The target was a universal stress protein from Halobacteriaceae.

Target sequence: MYDTVLVPTDGGDAAADGVEHAFDLAAAHDASVHVLSVAAPGMETVAIGGGSVGSMAAANQAASERTADEVVAAAEERGIEATRSVESGLPHRVILSHVRRHDADVVVMGTHGRTGITRALTGSVTERVIRHADVPVIAVRAQD

Starting nanobody, numbered sequentially like the target: EVQLVESGGGLVQAGGSLRLSCVASGIDDDLDFMAWYRQPPGNERDWVATILYDETLYADSVKGRFTVSRDNAKNTLYLQMNSLEPEDTATYYCWDFEKDIWGQGTLVTVSS

Folding the sequences together gives this model.
């Protein structure tokens, strides 16, 4: 039985598929949703430029907050209780910390399908979450 | 406390090979955010190679000759350097760019 569903989102297509699945799961189990927006832009640029991850991620704070608010609004339109967090950082680490912080029972997250230039990075985040999470992880594959 | 310690540097003839190691202590994860930089004598540090999650990236000057890898069971990052040239002479540093921690470096000298 699920009481709290954690749904990470970055506003991308794969994240949208995860959100829709999380809403369906929450409705079926009368669970609440915690929406987590992670602000993690351009990791390749940080690595090559010699700058810190924190300075690059902070630039996307406002967009991340807007994304989180939109998902909460969508949940409320469907009668699903939702809360949200916005945090900058490395996606898999932020996701894992929020599983513990919010006592999430399940993580629902999307992956890219066969296309998309960020497919490898999105899959790597999902794989790390699956490997390290202490709760079930539902990976939702996007279709082209 | 997280520390990075490079080793494996030394003197090698042009055309030779060398493998550098960077042992990470105090790291309890997958070494997903690691890079190699080098500082030629009298110059600034130059980017060499990066591991970002499961992706590897290389500077044009080393593509096809250098390979970065890791062994998470040993908390160790590697740089395999083949077909070495005198221009590869530098102090090589590993960098955890998530934690912003550098090693102290290991000297590689390539003689002609």
């Amino acid at each position: 039985m699920y009481d709290t569903v954690l749904v990470p989102t970055d506003g991308g297509d794969a994240a949208a598929d995860g959100v829709e699945h999380a809403f369906d799961l929450a409705a079926a189990h009368d669970a609440s949703v915690h929406v987590l927006s992670v602000a993690a832009p351009g990791m390749e640029t940080v690595a090559i430029g010699g700058g810190s991850v924190g300075s690059m991620a902070a630039a996307n704070q406002a967009a991340s907050e807007r994304t989180a608010d939109e998902v909460v609004a969508a949940a409320e339109e469907r009668g699903i209780e939702a809360t949200r967090s916005v945090e900058s950082g490395l996606p898999h680490r932020v996701i894992l910390s929020h599983v513990r912080r919010h006592d999430a029972d399940v993580v629902v997250m999307g992956t890219h399908g066969r296309t998309g230039i960020t497919r490898a990075l999105t899959g790597s985040v999902t794989e790390r979450v699956i490997r390290h999470a202490d709760v079930p992880v539902i990976a939702v594959r996007a279709q082209d | 406390e997280v520390q990075l310690v490079e080793s494996g540097g030394g003197l090698v003839q042009a055309g030779g090979s060398l493998r550098l190691s960077c042992v990470a202590s105090g790291i309890d994860d997958d070494l997903d955010f690691m890079a190699w930089y080098r500082q030629p004598p009298g110059n600034e540090r130059d980017w060499v190679a990066t591991i970002l999650y499961d992706e590897t990236l290389y500077a044009d000057s080393v593509k096809g000759r250098f390979t970065v890898s890791r062994d998470n069971a040993k908390n160790t990052l590697y740089l395999q350097m083949n077909s070495l040239e005198p221009e590869d002479t530098a102090t090589y540093y590993c960098w955890d760019f998530e934690k912003d921690i550098w090693g102290q470096g290991t000297l590689v000298t390539v003689s002609s």

All structures and binding outcomes here were computed from models, not measured.

## Mutant 1: Y53K

Y53, in the nanobody's CDR2, hydrogen-bonded to target H92 and lay against H92, S124, V125 and R128. Predicted affinity fell sharply. No reliable binding pose emerged, perhaps because lysine removed the ring and brought a positive charge near target R128.

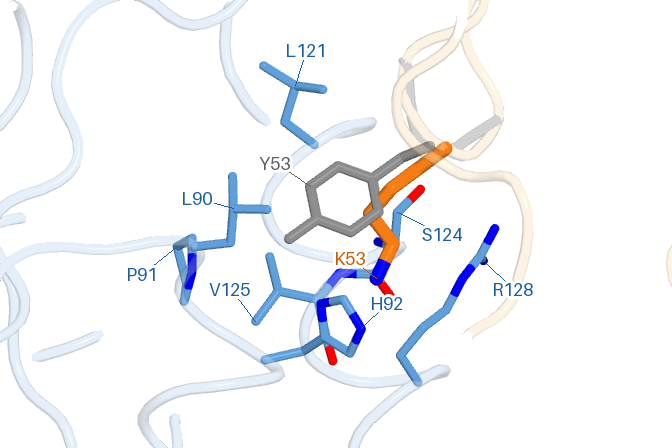
Y53K laid onto the earlier pose near target H92 and R128, with the old side chain gray, the new one orange and target residues blue. Each close-up shows one of several predicted models, with close polar atoms joined by dashes; only those that persist from model to model count as bonds in the text.

## Mutant 2: E55I

E55 in CDR2 touched target A120. The mutation was predicted to be tolerated, and the starting design remained the incumbent. Isoleucine reached target L121 as well, but the extra nonpolar contact apparently added little.

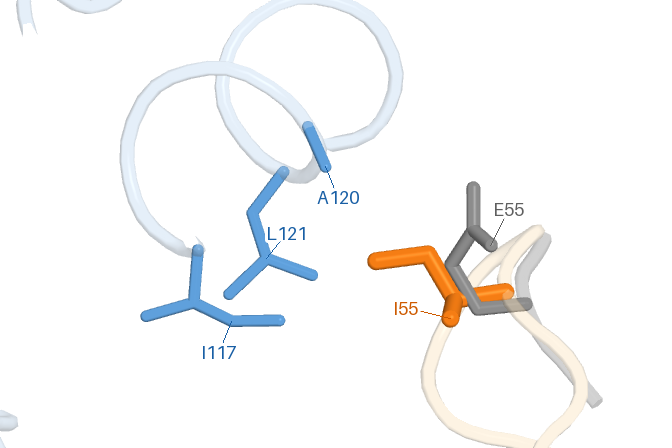
E55I beside target I117, A120 and L121.

## Mutant 3: D32E + Y53L

D32 in CDR1 formed a salt bridge with target R128, while Y53 occupied its site by target H92. The pair ranked lower and was dropped. The model could not place it confidently. Losing the tyrosine ring was a plausible cause, though neither mutation was tested alone.

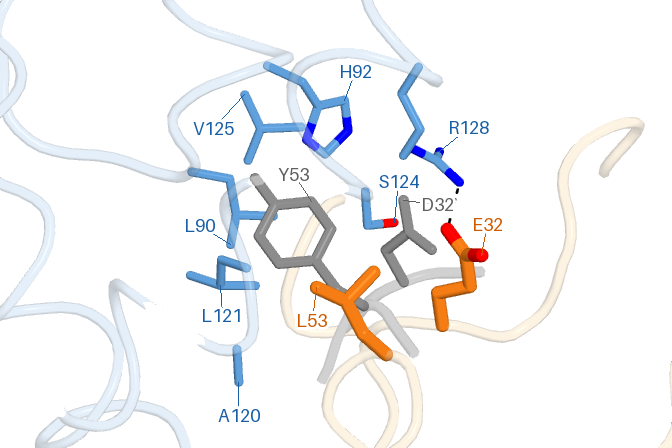
D32E + Y53L near target H92, V125 and R128.

## Mutant 4: F33Y

F33 in CDR1 rested on target L90 and H92. Predicted affinity rose, making this mutant the incumbent. The pose shifted: Y33 met target V46 and L90, and nanobody Y53 also reached L90. The added hydroxyl may have favored this new seating, despite lost contacts with target A47 and I48.

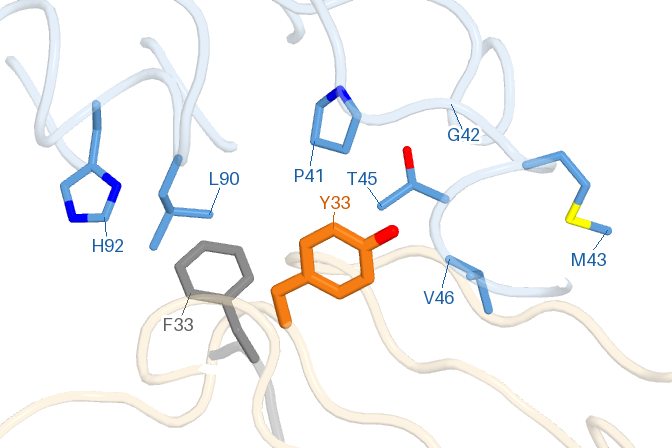
F33Y among target P41, V46, L90 and H92.

## Mutant 5: Y33K + E55S

Y33 lay against target V46 and L90, whereas E55 now had no consistent partner. The combination was predicted to be severely damaging and was discarded. It yielded no dependable pose. A charged lysine probably suited that nonpolar patch poorly, although serine's share was unknown.

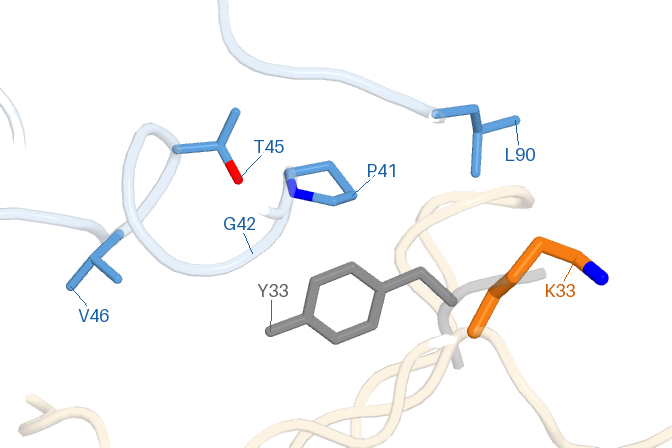
Y33K near target V46 and L90.

## Mutant 6: D32E + L52Y

D32 paired with target R128, and L52 in CDR2 only grazed target L90 and I117. This mutant ranked higher and became the incumbent.

The longer E32 kept the salt bridge and added contact with target L90. Y52 settled against target M43, A120 and V125, hydrogen-bonding to the A120 backbone, while nanobody Y33 and Y37 gained backbone hydrogen bonds to the target. Either larger side chain could have improved the fit.

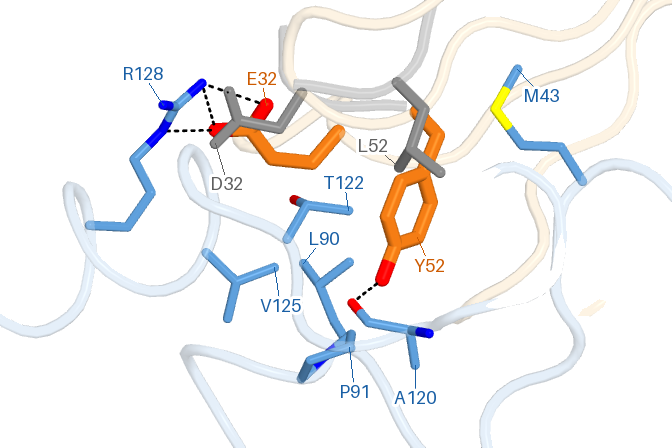
D32E + L52Y with target M43, L90, A120 and R128.

## Mutant 7: D29Q + T50V

D29 in CDR1 had no lasting contact in the incumbent, and T50 in CDR2 touched target M43. The pair was predicted to be advantageous and was carried forward.

Q29 lay along target R93 and hydrogen-bonded to it, while V50 met both target M43 and V46. Replacing threonine's hydroxyl with a methyl plausibly suited those hydrophobic neighbors, but the credit could not be divided.

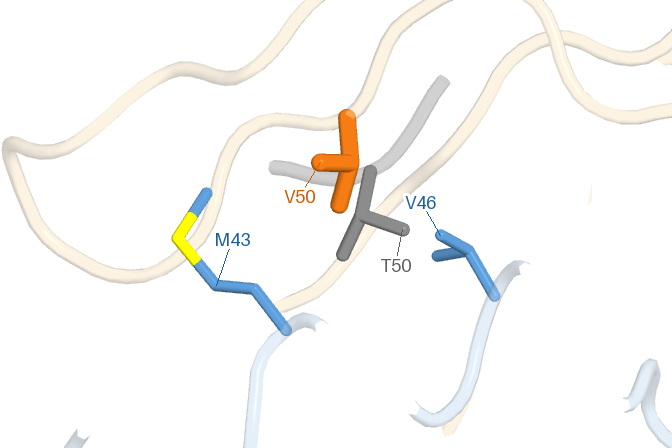
T50V against target M43 and V46.

## Mutant 8: E55I + F97W

E55 contacted target M43, A120 and L121, and F97 in CDR3 contacted target P41, V53 and L90. Predicted affinity was lower, so the incumbent stood. I55 merely brushed the target, W97 traded target V53 for G89, and nanobody Y33 lost its contacts with target G42 and V46. That disturbance may have mattered, but could not be assigned to one mutation.

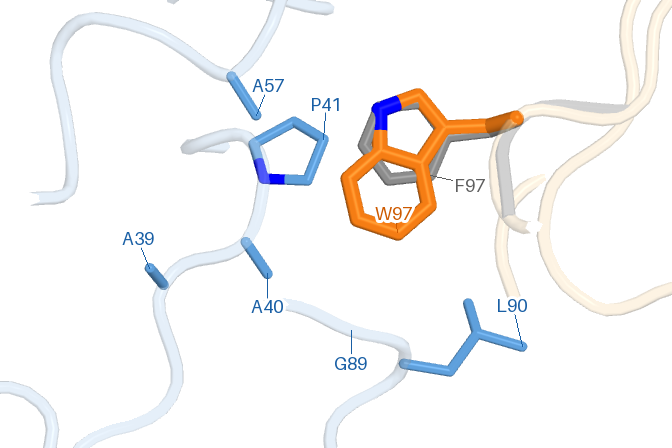
F97W near target P41, G89 and L90, with the old binder laid onto the new pose.

## Mutant 9: K99Y

K99 in CDR3 made no persistent contact with the target. The mutation was expected to help binding, and this mutant became the incumbent.

Y99 found no steady partner either, although nanobody Y52 regained a hydrogen bond to the target A120 backbone. Local contacts did not explain the gain. The effect may have been electrostatic, since K99 had sat near the positive target R93 in the starting design.

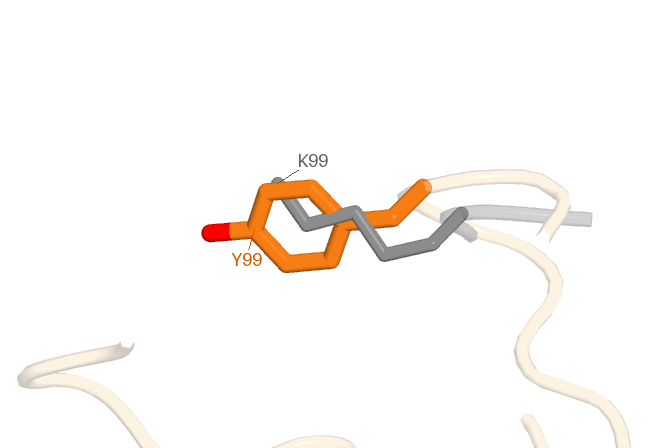
K99Y, with no target residue close enough to be drawn.

## Mutant 10: Y53D

Y53 now touched target L90, P91, H92, S124, V125 and R128, hydrogen-bonding to both the side chain and backbone of H92. The mutant ranked far lower and was set aside. D53 made only a hydrogen bond to target S124, the pose moved, and nanobody Q29 and D30 let go of target R93. With either charge faring badly here, the site seemed to need tyrosine's shape and hydrogen bonding.

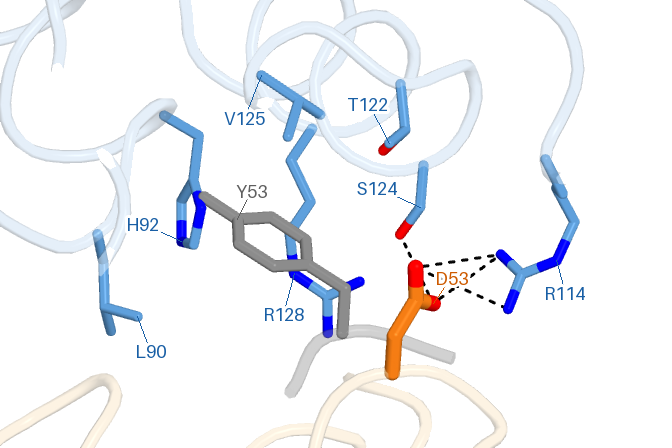
Y53D near target H92, S124 and R128.

## Mutant 11: Y53F + L57F

Y53 held the same site around target H92, and L57 in CDR2 leaned on target M43 and E44. Predicted affinity dropped steeply, leaving the incumbent in place.

In a different pose, F53 touched target L90, H92, R93 and R128 without hydrogen bonds, and F57 lay against target A120 and L121. A ring alone may have been insufficient at position 53, though L57F could also have driven the rearrangement.

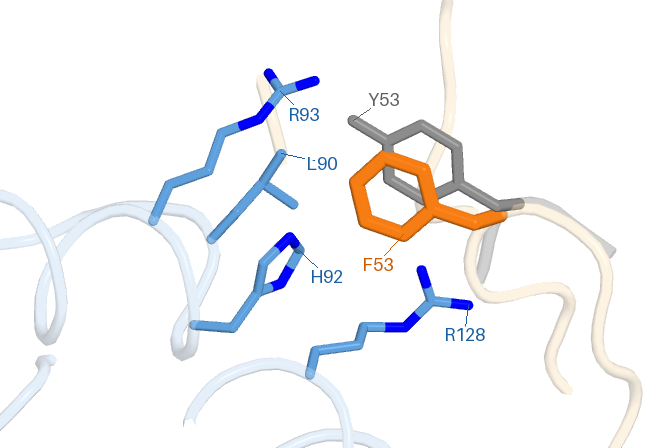
Y53F near target H92, R93 and R128, with the old binder laid onto the new pose.

## Mutant 12: E98D

E98 in CDR3 lay against target L90 and R93 and formed a salt bridge with R93. Shortening it was expected to hurt binding, so glutamate stayed. D98 kept the same contacts, leaving the loss unexplained, though its shorter reach may have worsened their geometry.

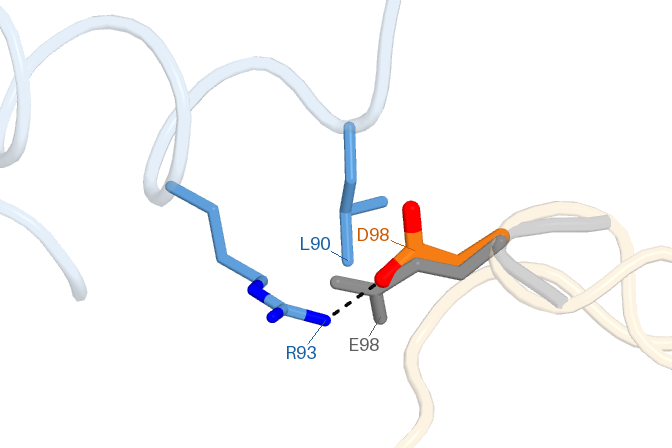
E98D beside target L90 and R93.

## Mutant 13: E55M + F97W

E55 touched target M43, and F97 touched target P41, V53 and G89. Predicted affinity was essentially unchanged, and the incumbent was retained.

M55 spread across target M43, I117, A120 and L121, and W97 exchanged target V53 for L90. Nanobody Y33, however, lost hydrogen bonds to the target P41 and M43 backbone, so gains and losses may have canceled. Tryptophan at 97 was thus not always costly.

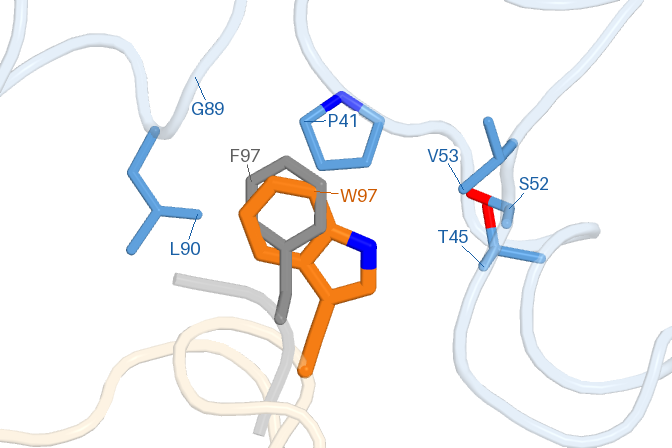
F97W among target P41, V53, G89 and L90.

## Mutant 14: Q29D + T56L

Q29 lay along target R93 and hydrogen-bonded to it, while T56 in CDR2 scarcely reached target M43. The pair was predicted to be strongly damaging and was rejected.

D29 formed a salt bridge with target R93, but the backbone of nanobody D30 lost its hydrogen bond to that arginine. L56 had no stable contact. The new charge pair did not ensure a better prediction, though either mutation could have caused the loss.

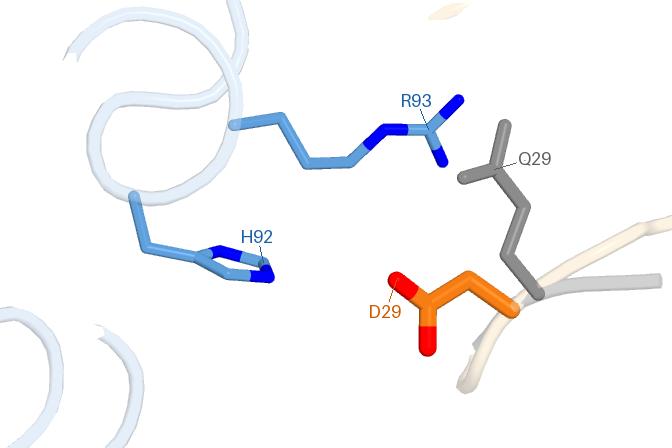
Q29D beside target H92 and R93.

## Mutant 15: W95I

W95 in CDR3 covered target V46, G51 and V53. Predicted affinity fell, and tryptophan was kept. I95 no longer engaged the target, and nanobody Y33 lost its hydrogen bonds to the backbone of target P41, G42 and M43. The large ring probably both bridged the gap and supported neighboring contacts.

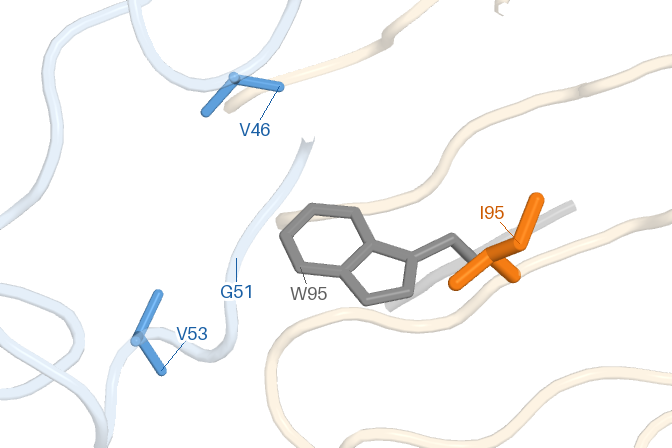
W95I near target V46, G51 and V53.

## Mutant 16: E55F + W95H

E55 touched target M43, and W95 spanned target V46, G51 and V53. This mutant ranked lower and was not kept. The pose shifted, with F55 reaching target M43, A120 and L121 but H95 making no sustained contact. As with isoleucine, the smaller residue at 95 may have fallen short, although its effect was not isolated.

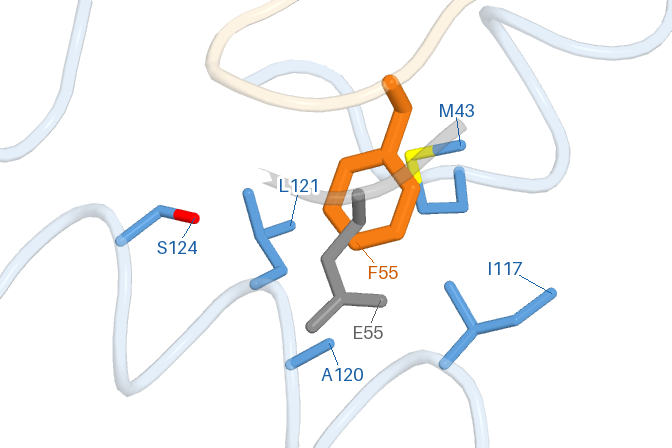
E55F beside target M43, A120 and L121.

## What the predictions favored

The best design was mutant 9, carrying D29Q + D32E + F33Y + T50V + L52Y + K99Y. Its interface was confidently modeled, and its predicted affinity was far higher than the start's.

Final sequence: EVQLVESGGGLVQAGGSLRLSCVASGIDQDLEYMAWYRQPPGNERDWVAVIYYDETLYADSVKGRFTVSRDNAKNTLYLQMNSLEPEDTATYYCWDFEYDIWGQGTLVTVSS

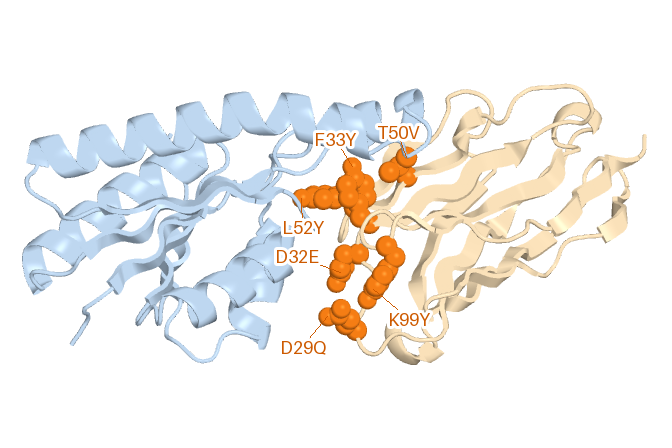
The final complex, with the target pale blue, the binder pale orange and side chains that differ from the start as orange spheres.

The predictions favored aromatic anchors able to hydrogen-bond: nanobody Y53 at target H92, Y33 along the target P41–M43 backbone, and Y52 by target A120. They also favored the bulk of W95 against target V46, G51 and V53, with the nonpolar V50 beside target M43 and V46.

The target's arginines were met by acidic or polar partners, with nanobody E32 and D54 at R128, and E98 and Q29 at R93. Tyrosine was preferred to lysine at position 99.

The predictions argued against replacing Y53, shrinking W95 or shortening E98, and less certainly against lysine at 33. Extra hydrophobic contact from position 55 brought no predicted gain in any mutant tried.